User: A helix lysine of the target, UPF0102 protein DCE43_16810 from a Planctomycetaceae bacterium, meets an antibody Fv through both hydrogen bonds and a salt bridge.

Target: MTNRRHTRLGERGEQLAERHLVKLGMTVVERRHRTRRGEIDLVCRDGATLVFVEVKTRQSNRAGAPVASITPSKQRRLSRLALAYLKHHELLDCPARFDVVSVAFTENMPEPRIDHFRDAFPATGTDCFF

Starting Fv: VH: EVQLVESGGGLIQPGGSLRLSCAASGFTFSSYFMSWVRQAPGKGLEWVSVILRAGETAYADSVKGRFTISRDNSKNTLYLQMSSLRAEDTAVYYCARVSYSKLDYWGQGTMVTVSS VL: DIQMTQSPFTLSASVGDRVTITCRASQSVFDFLNWYQQKPGKAPKLLIYAISNLQSGVPSRFSGSESGTDFTLTISSLQPEDFATYYCQQTLFFPETFGQGTKVEIK

This is the structural model for those sequences.
């Protein structure tokens, strides 16, 4: 297992997701927000709203539809990381949401398929903020 | 110099209502979250409520539905409206400033006694 | 709600002693853990925030750490002014719960 925890494919997926989000008019605030408790792939702004982005990268998907779902365990973990981020920056009263960007590389396609799922899941375990 | 001064405590019968005030000075009041923390005689600290800069609030379960936190930024004043008071609400009530998830300045408290 | 369990409830010590107070959260609170000191008849005073950061004006004999699943406040050489009650607090989730307190008494 590498100390970096990232692959070249995952790095390309994150770069493509970032370009897609910027093209939609969003601003990247932070890439790979890493803590001892986990990582948020991208932190962006969409106007006044802070957007926590999970990038799902996959390869050689023969015909699969994009998958937006995040397990309940992962949703809870991301919700805690986002809450910690908001509190560390005194942004708890800032509007916030979770987005998922799926990046699929397939051999039979000249370009990767990018699917963006806005507001993909609600925060869990944080009943008081978003 | 940051100062927080609570007032409005006193003796009240069960079921009664009381409004606490906290006068703030020495800082930009509207830029901070504000919190109430209470302490029953001889007991530990109990978090009561918080109000965010834009007015969003949260409460401890023990007071939810009976207490209302509010702020008036034009008067640099934090409030706690207490209703349906019970004997277990007897405590010193502290006003505190919240800065980056810490209670960095506290008032000296005001005593509320709920007794028949 | 997150429970914060302090131990011991009461601690007897002499001036010059090394004092250790432990606080355990019922679930992870990341680094959102503060320590407060309260002397009788006085308001609490912030000592340490984010596990280990000393608030301005707090003597260097106070320190905070995380050990496994526990948080620890240490006073390296107890002074007469340190006899007080100490509280931990988690501030990740509302309600931002306190431990029940540890009273440090003169032996």
């Amino acid at each position: 297992m590498t100390n970096r925890r990232h692959t070249r494919l995952g790095e390309r997926g994150e770069q493509l997701a970032e370009r897609h989000l910027v093209k939609l008019g969003m601003t990247v605030v932070e890439r790979r927000h890493r803590t001892r408790r986990g990582e948020i792939d991208l932190v962006c702004r969409d106007g006044a709203t802070l957007v926590f982005v999970e990038v799902k990268t996959r390869q050689s998907n023969r015909a699969g539809a994009p998958v937006a779902s995040i397990t309940p365990s992962k949703q809870r973990r991301l919700s805690r990381l986002a809450l910690a981020y908001l509190k560390h920056h005194e942004l708890l009263d800032c509007p916030a949401r979770f987005d998922v960007v799926s990046v699929a590389f397939t051999e039979n396609m000249p370009e990767p398929r990018i699917d963006h799922f806005r507001d993909a899941f609600p925060a869990t375990g944080t009943d008081c903020f978003f | 110099e940051v100062q927080l001064v609570e007032s409005g405590g006193g003796l009240i019968q069960p079921g009664g209502s009381l409004r606490l005030s906290c006068a703030a000075s020495g800082f930009t009041f509207s830029s901070y979250f504000m919190s109430w923390v209470r302490q029953a005689p001889g007991k530990g600290l109990e978090w009561v409520s918080v109000i965010l800069r834009a007015g969003e609030t949260a409460y401890a379960d023990s007071v939810k539905g009976r207490f209302t936190i509010s702020r008036d930024n034009s008067k640099n004043t934090l409030y706690l409206q207490m209703s349906s008071l019970r004997a277990e609400d007897t405590a010193v009530y502290y006003c505190a400033r919240v800065s980056y998830s810490k209670l960095d300045y506290w008032g000296q408290g005001t005593m509320v006694t709920v007794s028949s | 709600d997150i429970q914060m369990t302090q131990s011991p409830f009461t601690l007897s010590a002499s001036v010059g002693d090394r004092v250790t107070i432990t606080c355990r959260a019922s679930q992870s609170v990341f680094d959102f853990l503060n320590w407060y000191q309260q002397k009788p008849g006085k308001a609490p005073k912030l000592l340490i925030y984010a596990i280990s950061n000393l608030q301005s004006g707090v003597p260097s004999r106070f320190s905070g750490s995380e050990s496994g699943t526990d948080f620890t406040l240490t006073i390296s050489s107890l002074q007469p002014e340190d006899f007080a009650t100490y509280y931990c607090q988690q501030t990740l989730f509302f309600p931002e719960t306190f431990g029940q307190g540890t009273k440090v008494e003169i032996k």

How do they fit together?

Expert: All structures and binding outcomes here are computed, not measured. Numbering is sequential along the heavy chain (HC), light chain (LC) and target. That lysine, target Lys87, bonds to the backbone of LC Thr91 and Leu92 and pairs with LC Glu96. LC phenylalanines cover its helix, while the HC meets the target loop from Glu90 to Asp93. Each step mutates the parent, the best design so far.

User: If we make HC A58T and LC F32M, do we lose affinity?

Expert: Yes, predicted affinity falls sharply, and no reliable pose emerges. HC Ala58 has no stable contact, whereas LC Phe32 lies against target Ala84, Lys87 and His88. Losing that flat ring is the likelier cause, though neither mutation is tested alone.

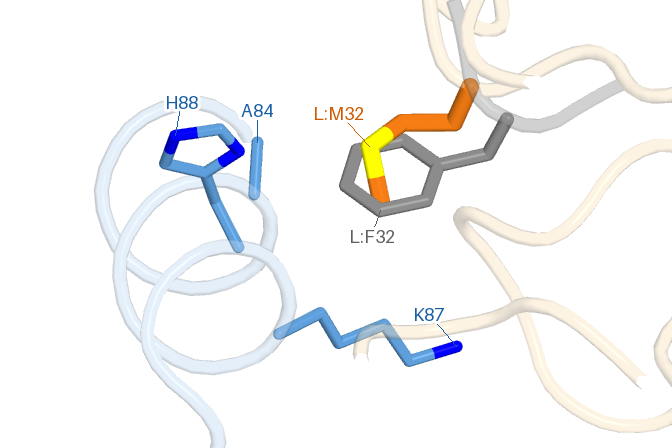
LC F32M beside target Ala84, Lys87 and His88, with the old side chain gray, the new one orange and target residues blue. These views use one predicted model apiece and draw its polar contacts as dashes; the text follows the consensus of the predictions, so the two can differ.

User: What verdict would you give HC F33L with LC F30Y/F32W/T91F?

Expert: Unfavourable; predicted binding drops steeply, with no trustworthy pose. In the parent, HC Phe33 touches target Leu92, and LC Phe30, Phe32 and Thr91 line the helix. Enlarging all three LC residues may crowd it.

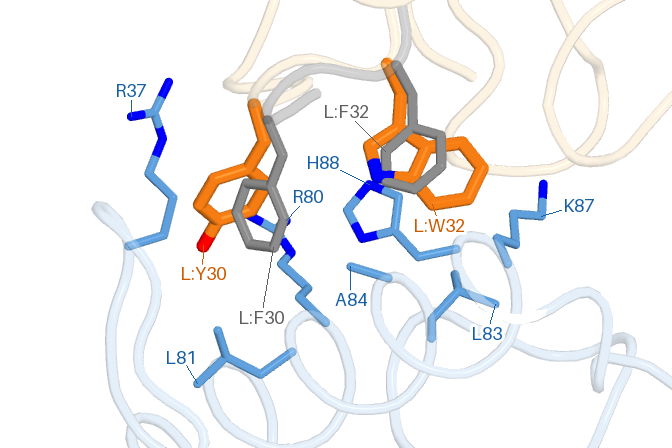
LC F30Y/F32W overlaid on the parent's pose, near target Arg37, Arg80, Ala84, Lys87 and His88.

User: Would HC A54R/Y100R be considered affinity-maturing?

Expert: Yes, it matures predicted affinity and becomes the parent. In CDR-H3, Arg100 stays against target Glu90, now forming a salt bridge, and hydrogen-bonds to the target His88 backbone. HC Arg54, like the alanine, only grazes target Asp93. Positive charge plausibly suits this acidic loop.

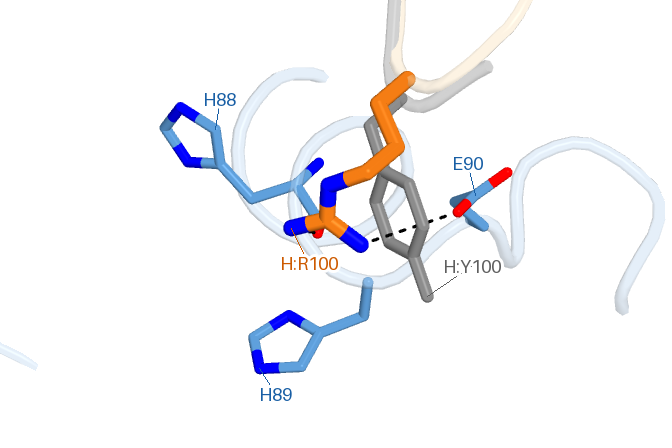
HC Y100R with target His88, His89 and Glu90.

User: Does HC L52Q/R53K/R54I with LC F94L make the association less stable?

Expert: Yes, much less stable in the prediction. HC Lys53 loses arginine's bonds to target Glu90 and Asp93, so charge alone seems insufficient. HC Gln52 loosens from the loop and Ile54 makes no lasting contact. LC Leu94 shifts from target Leu92 to Cys128, and the salt bridge to target Lys87 disappears.

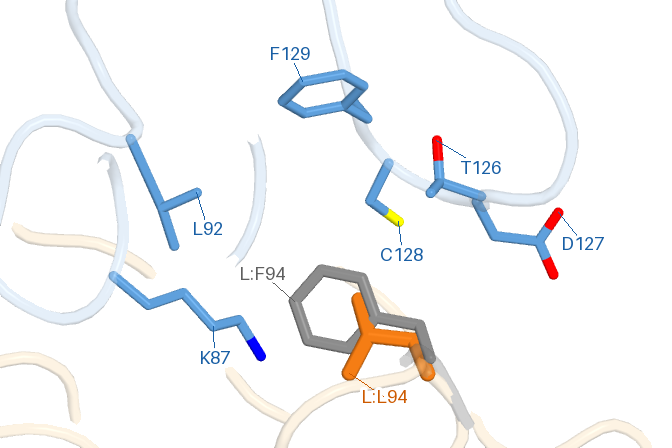
LC F94L with target Lys87, Leu92 and Cys128.

User: If we make HC R53E/T57F and LC F30N/F93L, do we lose affinity?

Expert: Yes, predicted affinity plunges and the pose is unresolved. HC Glu53 puts negative charge where arginine pairs with target Asp93, probably causing repulsion. The LC gives up two rings that rest against target Arg80, while HC Thr57 has no regular contact to lose.

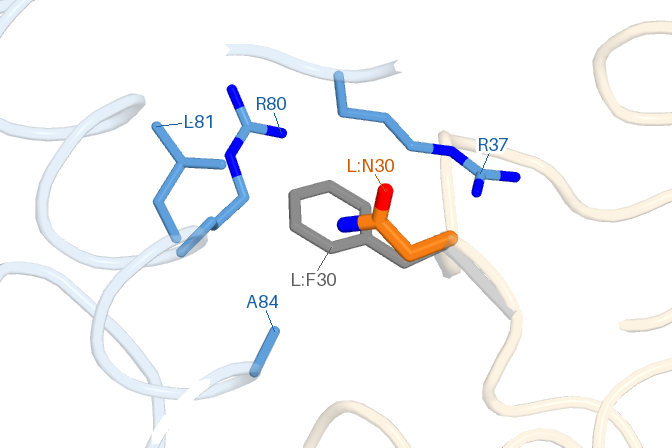
LC F30N overlaid on the parent's pose, with target Arg37, Arg80, Leu81 and Ala84.

User: What is your verdict on HC F33Y/E56R/A58P with LC F93Y?

Expert: Favourable; predicted binding goes up, making this the parent. Both tyrosines keep their ring contacts and add hydrogen bonds: HC Tyr33 to the backbone of target Glu90 and Leu92, LC Tyr93 to target Arg80. HC E56R removes a like charge near target Asp93, and both Arg56 and Pro58 reach target Phe129. Any of these could contribute.

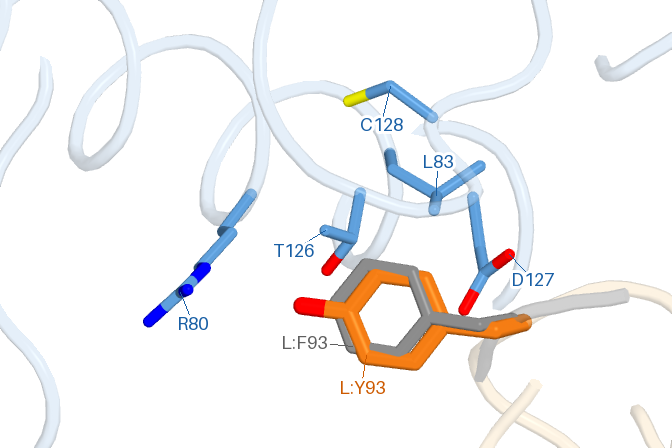
LC F93Y with target Arg80, Leu83 and Thr126.

User: Would HC L52N with LC F30N/Y93F/F94L mature affinity?

Expert: No, it severely erodes predicted affinity. HC Asn52 and LC Leu94 both let go of target Leu92 and Phe129. LC Asn30 abandons target Leu81 and Ala84, and LC Phe93 cannot hydrogen-bond to target Arg80. The lost nonpolar contact probably matters.

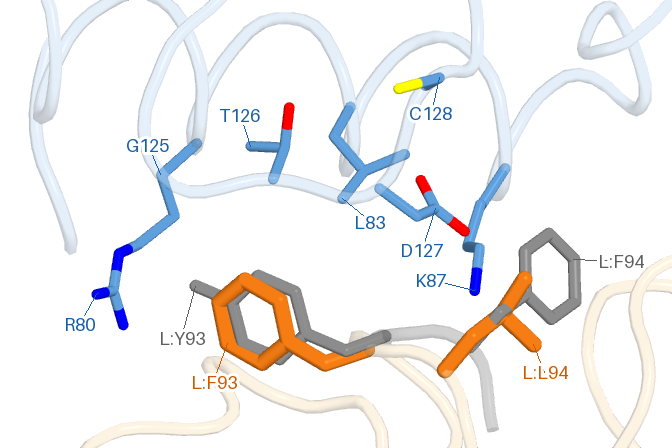
LC Y93F/F94L with target Arg80, Leu83, Lys87 and Asp127.

User: Does HC R53I/R100F with LC I51V/L92Y destabilize the association?

Expert: Yes, the modelled association is less stable. HC Ile53 loses the salt bridge to target Asp93, and Phe100 lies against target Glu90 without a complementary charge. LC Val51 drops a faint contact with target Arg36. LC Tyr92 gains a bond to the target Arg80 backbone, but LC Tyr93 loses its bond to that residue and LC Glu96 its bridge to target Lys87.

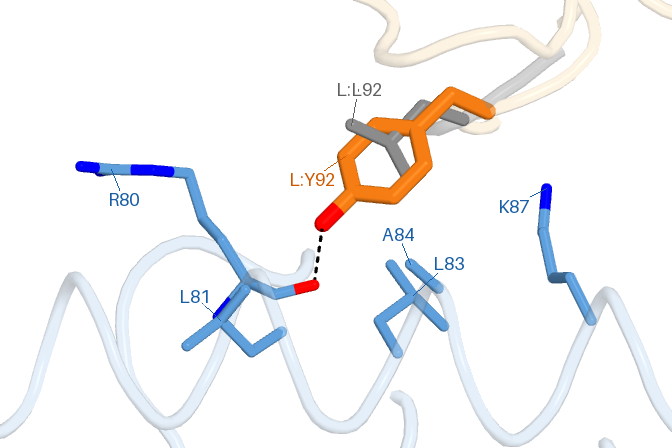
LC L92Y with target Arg80, Leu83, Ala84 and Lys87.

User: If we make HC P58Y/S99E, do we lose affinity?

Expert: No, predicted affinity is about the same, and the parent stays. HC Tyr58 contacts target Cys128 where proline meets Phe129, apparently an even trade. HC Glu99, like serine, only brushes target Glu90, which may be why its charge is tolerated.

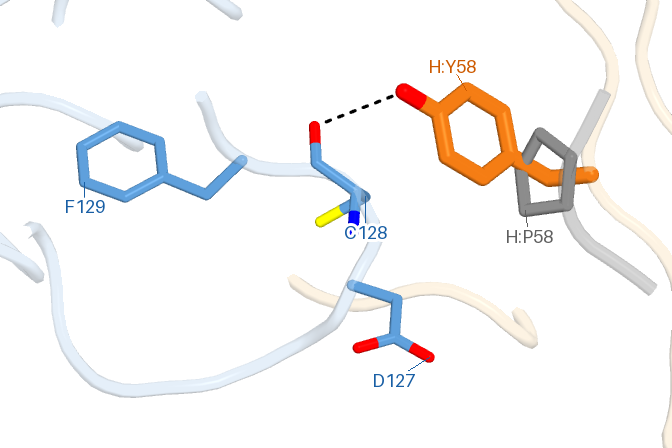
HC P58Y with target Asp127, Cys128 and Phe129.

User: What verdict would you give HC R100F with LC F30P/L92I/F94T?

Expert: Unfavourable; predicted binding goes down. HC Phe100 again removes the charge beside target Glu90. LC Pro30 retains only target Arg37, and LC Ile92 loses target Leu83. LC Thr94 hydrogen-bonds to target Asp127 but leaves Lys87, Leu92 and Phe129. The new polar bonds seem not to repay the lost packing.

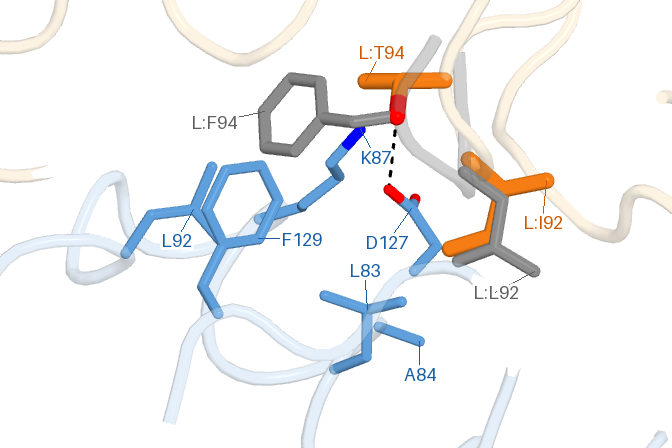
LC L92I/F94T with target Leu83, Ala84, Lys87, Leu92 and Asp127.

User: Would HC Y33R/L52N count as affinity-maturing?

Expert: No, predicted affinity erodes badly. HC Arg33 loses tyrosine's bonds to the loop backbone and hardly reaches target Leu92, which HC Asn52 also releases. Even this acidic loop apparently needs its leucine covered.

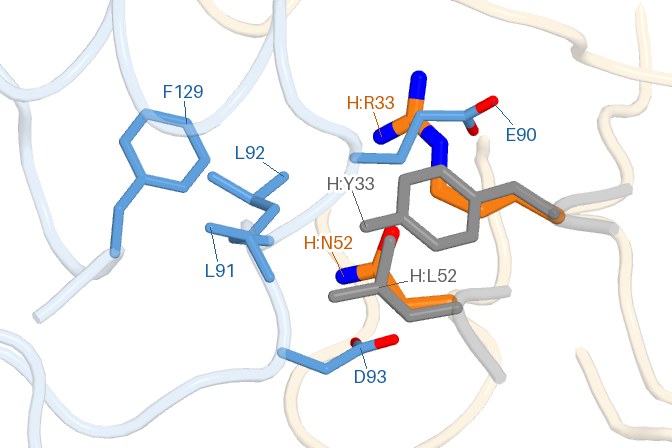
HC Y33R/L52N with target Glu90, Leu92, Asp93 and Phe129.

User: Does HC L52T/P58Y with LC S28M/F30L make the association less stable?

Expert: No, it is predicted to be more stable, and this becomes the parent. HC Thr52 keeps contact with target Leu92 and hydrogen-bonds to Asp93, suiting a half-nonpolar, half-acidic patch. HC Tyr58 meets target Cys128, and HC Arg53 moves its salt bridge from target Asp93 to Glu90. LC Leu30 touches less than phenylalanine, but LC Met28 joins it against target Arg37 and Arg80, perhaps compensating.

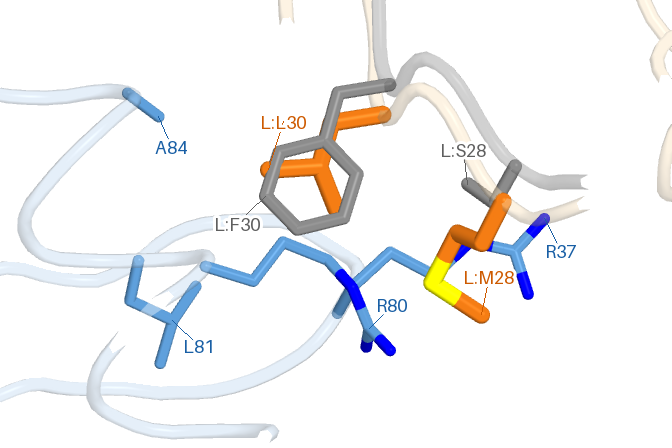
LC S28M/F30L with target Arg37, Arg80, Leu81 and Ala84.

User: If we make HC R100L and LC L30A/F94W/E96N, do we lose affinity?

Expert: Yes, heavily by prediction, and no dependable pose remains. The mutations remove the charges facing target Glu90 and Lys87, trim the cover over target Arg37 and Arg80, and add bulk beside target Leu92. Their effects cannot be separated.

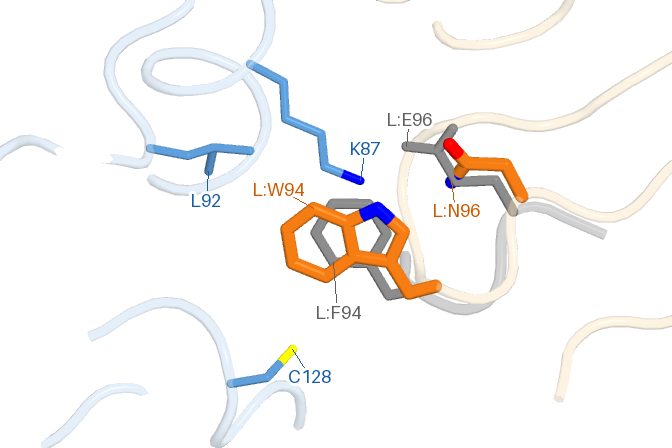
LC F94W/E96N with target Lys87, Leu92 and Cys128.

User: What is your verdict on HC Y33G with LC L30G/Y93N/F94L?

Expert: Unfavourable; predicted binding collapses, leaving the pose uncertain. Three rings and a leucine that cover target Leu92, Arg80 and Leu83 all shrink, probably hollowing out both halves of the interface.

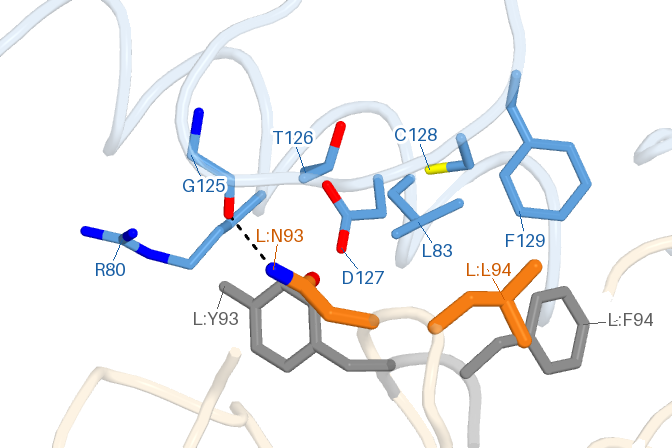
LC Y93N/F94L with target Arg80, Leu83 and Cys128.

User: Would HC R56S/Y58F with LC T91S/L92F mature affinity?

Expert: No, it erodes predicted affinity. HC Ser56 bonds to target Asp93 but loses arginine's reach to the target Leu92 backbone and Phe130. The other three keep their contacts, although LC Glu96 loses its bridge to target Lys87. Either loss could be responsible.

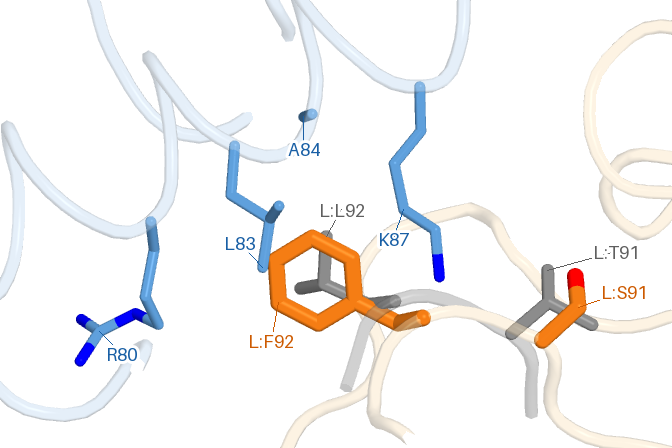
LC T91S/L92F with target Arg80, Leu83, Ala84 and Lys87.

User: Does HC Y33H/T52S/R53S with LC L30S destabilize the association?

Expert: Yes, the modelled association is far less stable. HC His33 and Ser52 still touch target Leu92, but His33 lacks tyrosine's backbone bonds and Ser53 releases target Glu90. LC Ser30 swaps packing against target Arg37 and Arg80 for one backbone bond. These shorter side chains seem to lack the reach.

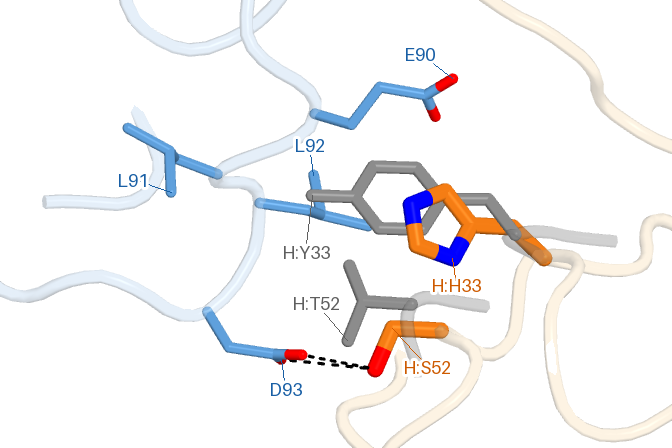
HC Y33H/T52S with target Glu90, Leu92 and Asp93.

User: Which design comes out best?

Expert: The one carrying HC F33Y/L52T/A54R/E56R/A58Y/Y100R and LC S28M/F30L/F93Y. It is predicted to bind far better than the start, with a confidently modelled interface.

Final Fv: VH: EVQLVESGGGLIQPGGSLRLSCAASGFTFSSYYMSWVRQAPGKGLEWVSVITRRGRTYYADSVKGRFTISRDNSKNTLYLQMSSLRAEDTAVYYCARVSRSKLDYWGQGTMVTVSS VL: DIQMTQSPFTLSASVGDRVTITCRASQMVLDFLNWYQQKPGKAPKLLIYAISNLQSGVPSRFSGSESGTDFTLTISSLQPEDFATYYCQQTLYFPETFGQGTKVEIK

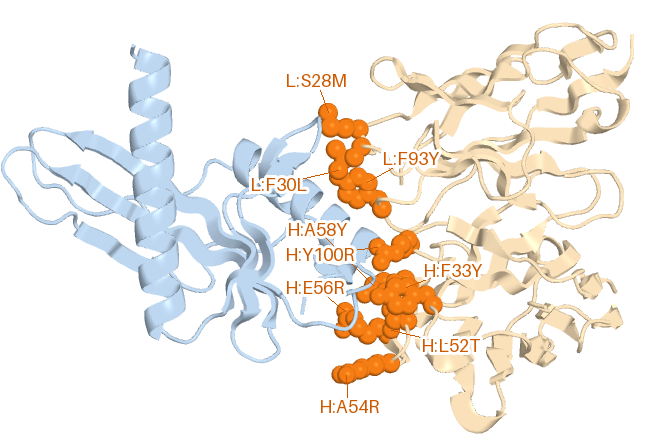
The whole final complex, target pale blue and binder pale orange, with side chains that differ from the start as orange spheres.

User: What does this target want from a binder?

Expert: At the target's Glu90 to Asp93 loop, the predictions favor arginines at HC 53, 56 and 100, tyrosine at HC 33 to bond with the backbone, and threonine or leucine at HC 52 against target Leu92.

Around the helix, they favor phenylalanine at LC 32 and 94, tyrosine at LC 93, leucine at LC 92, and sizeable nonpolar residues at LC 28 and 30. LC Glu96 and the backbone of LC 91 and 92 hold target Lys87, while LC Glu66 pairs with target Arg36 and Arg37.

They disfavor removing those arginines, shrinking those rings, asparagine at HC 52, and small or polar residues at LC 30. Because the mutations come in groups, each preference is an inference.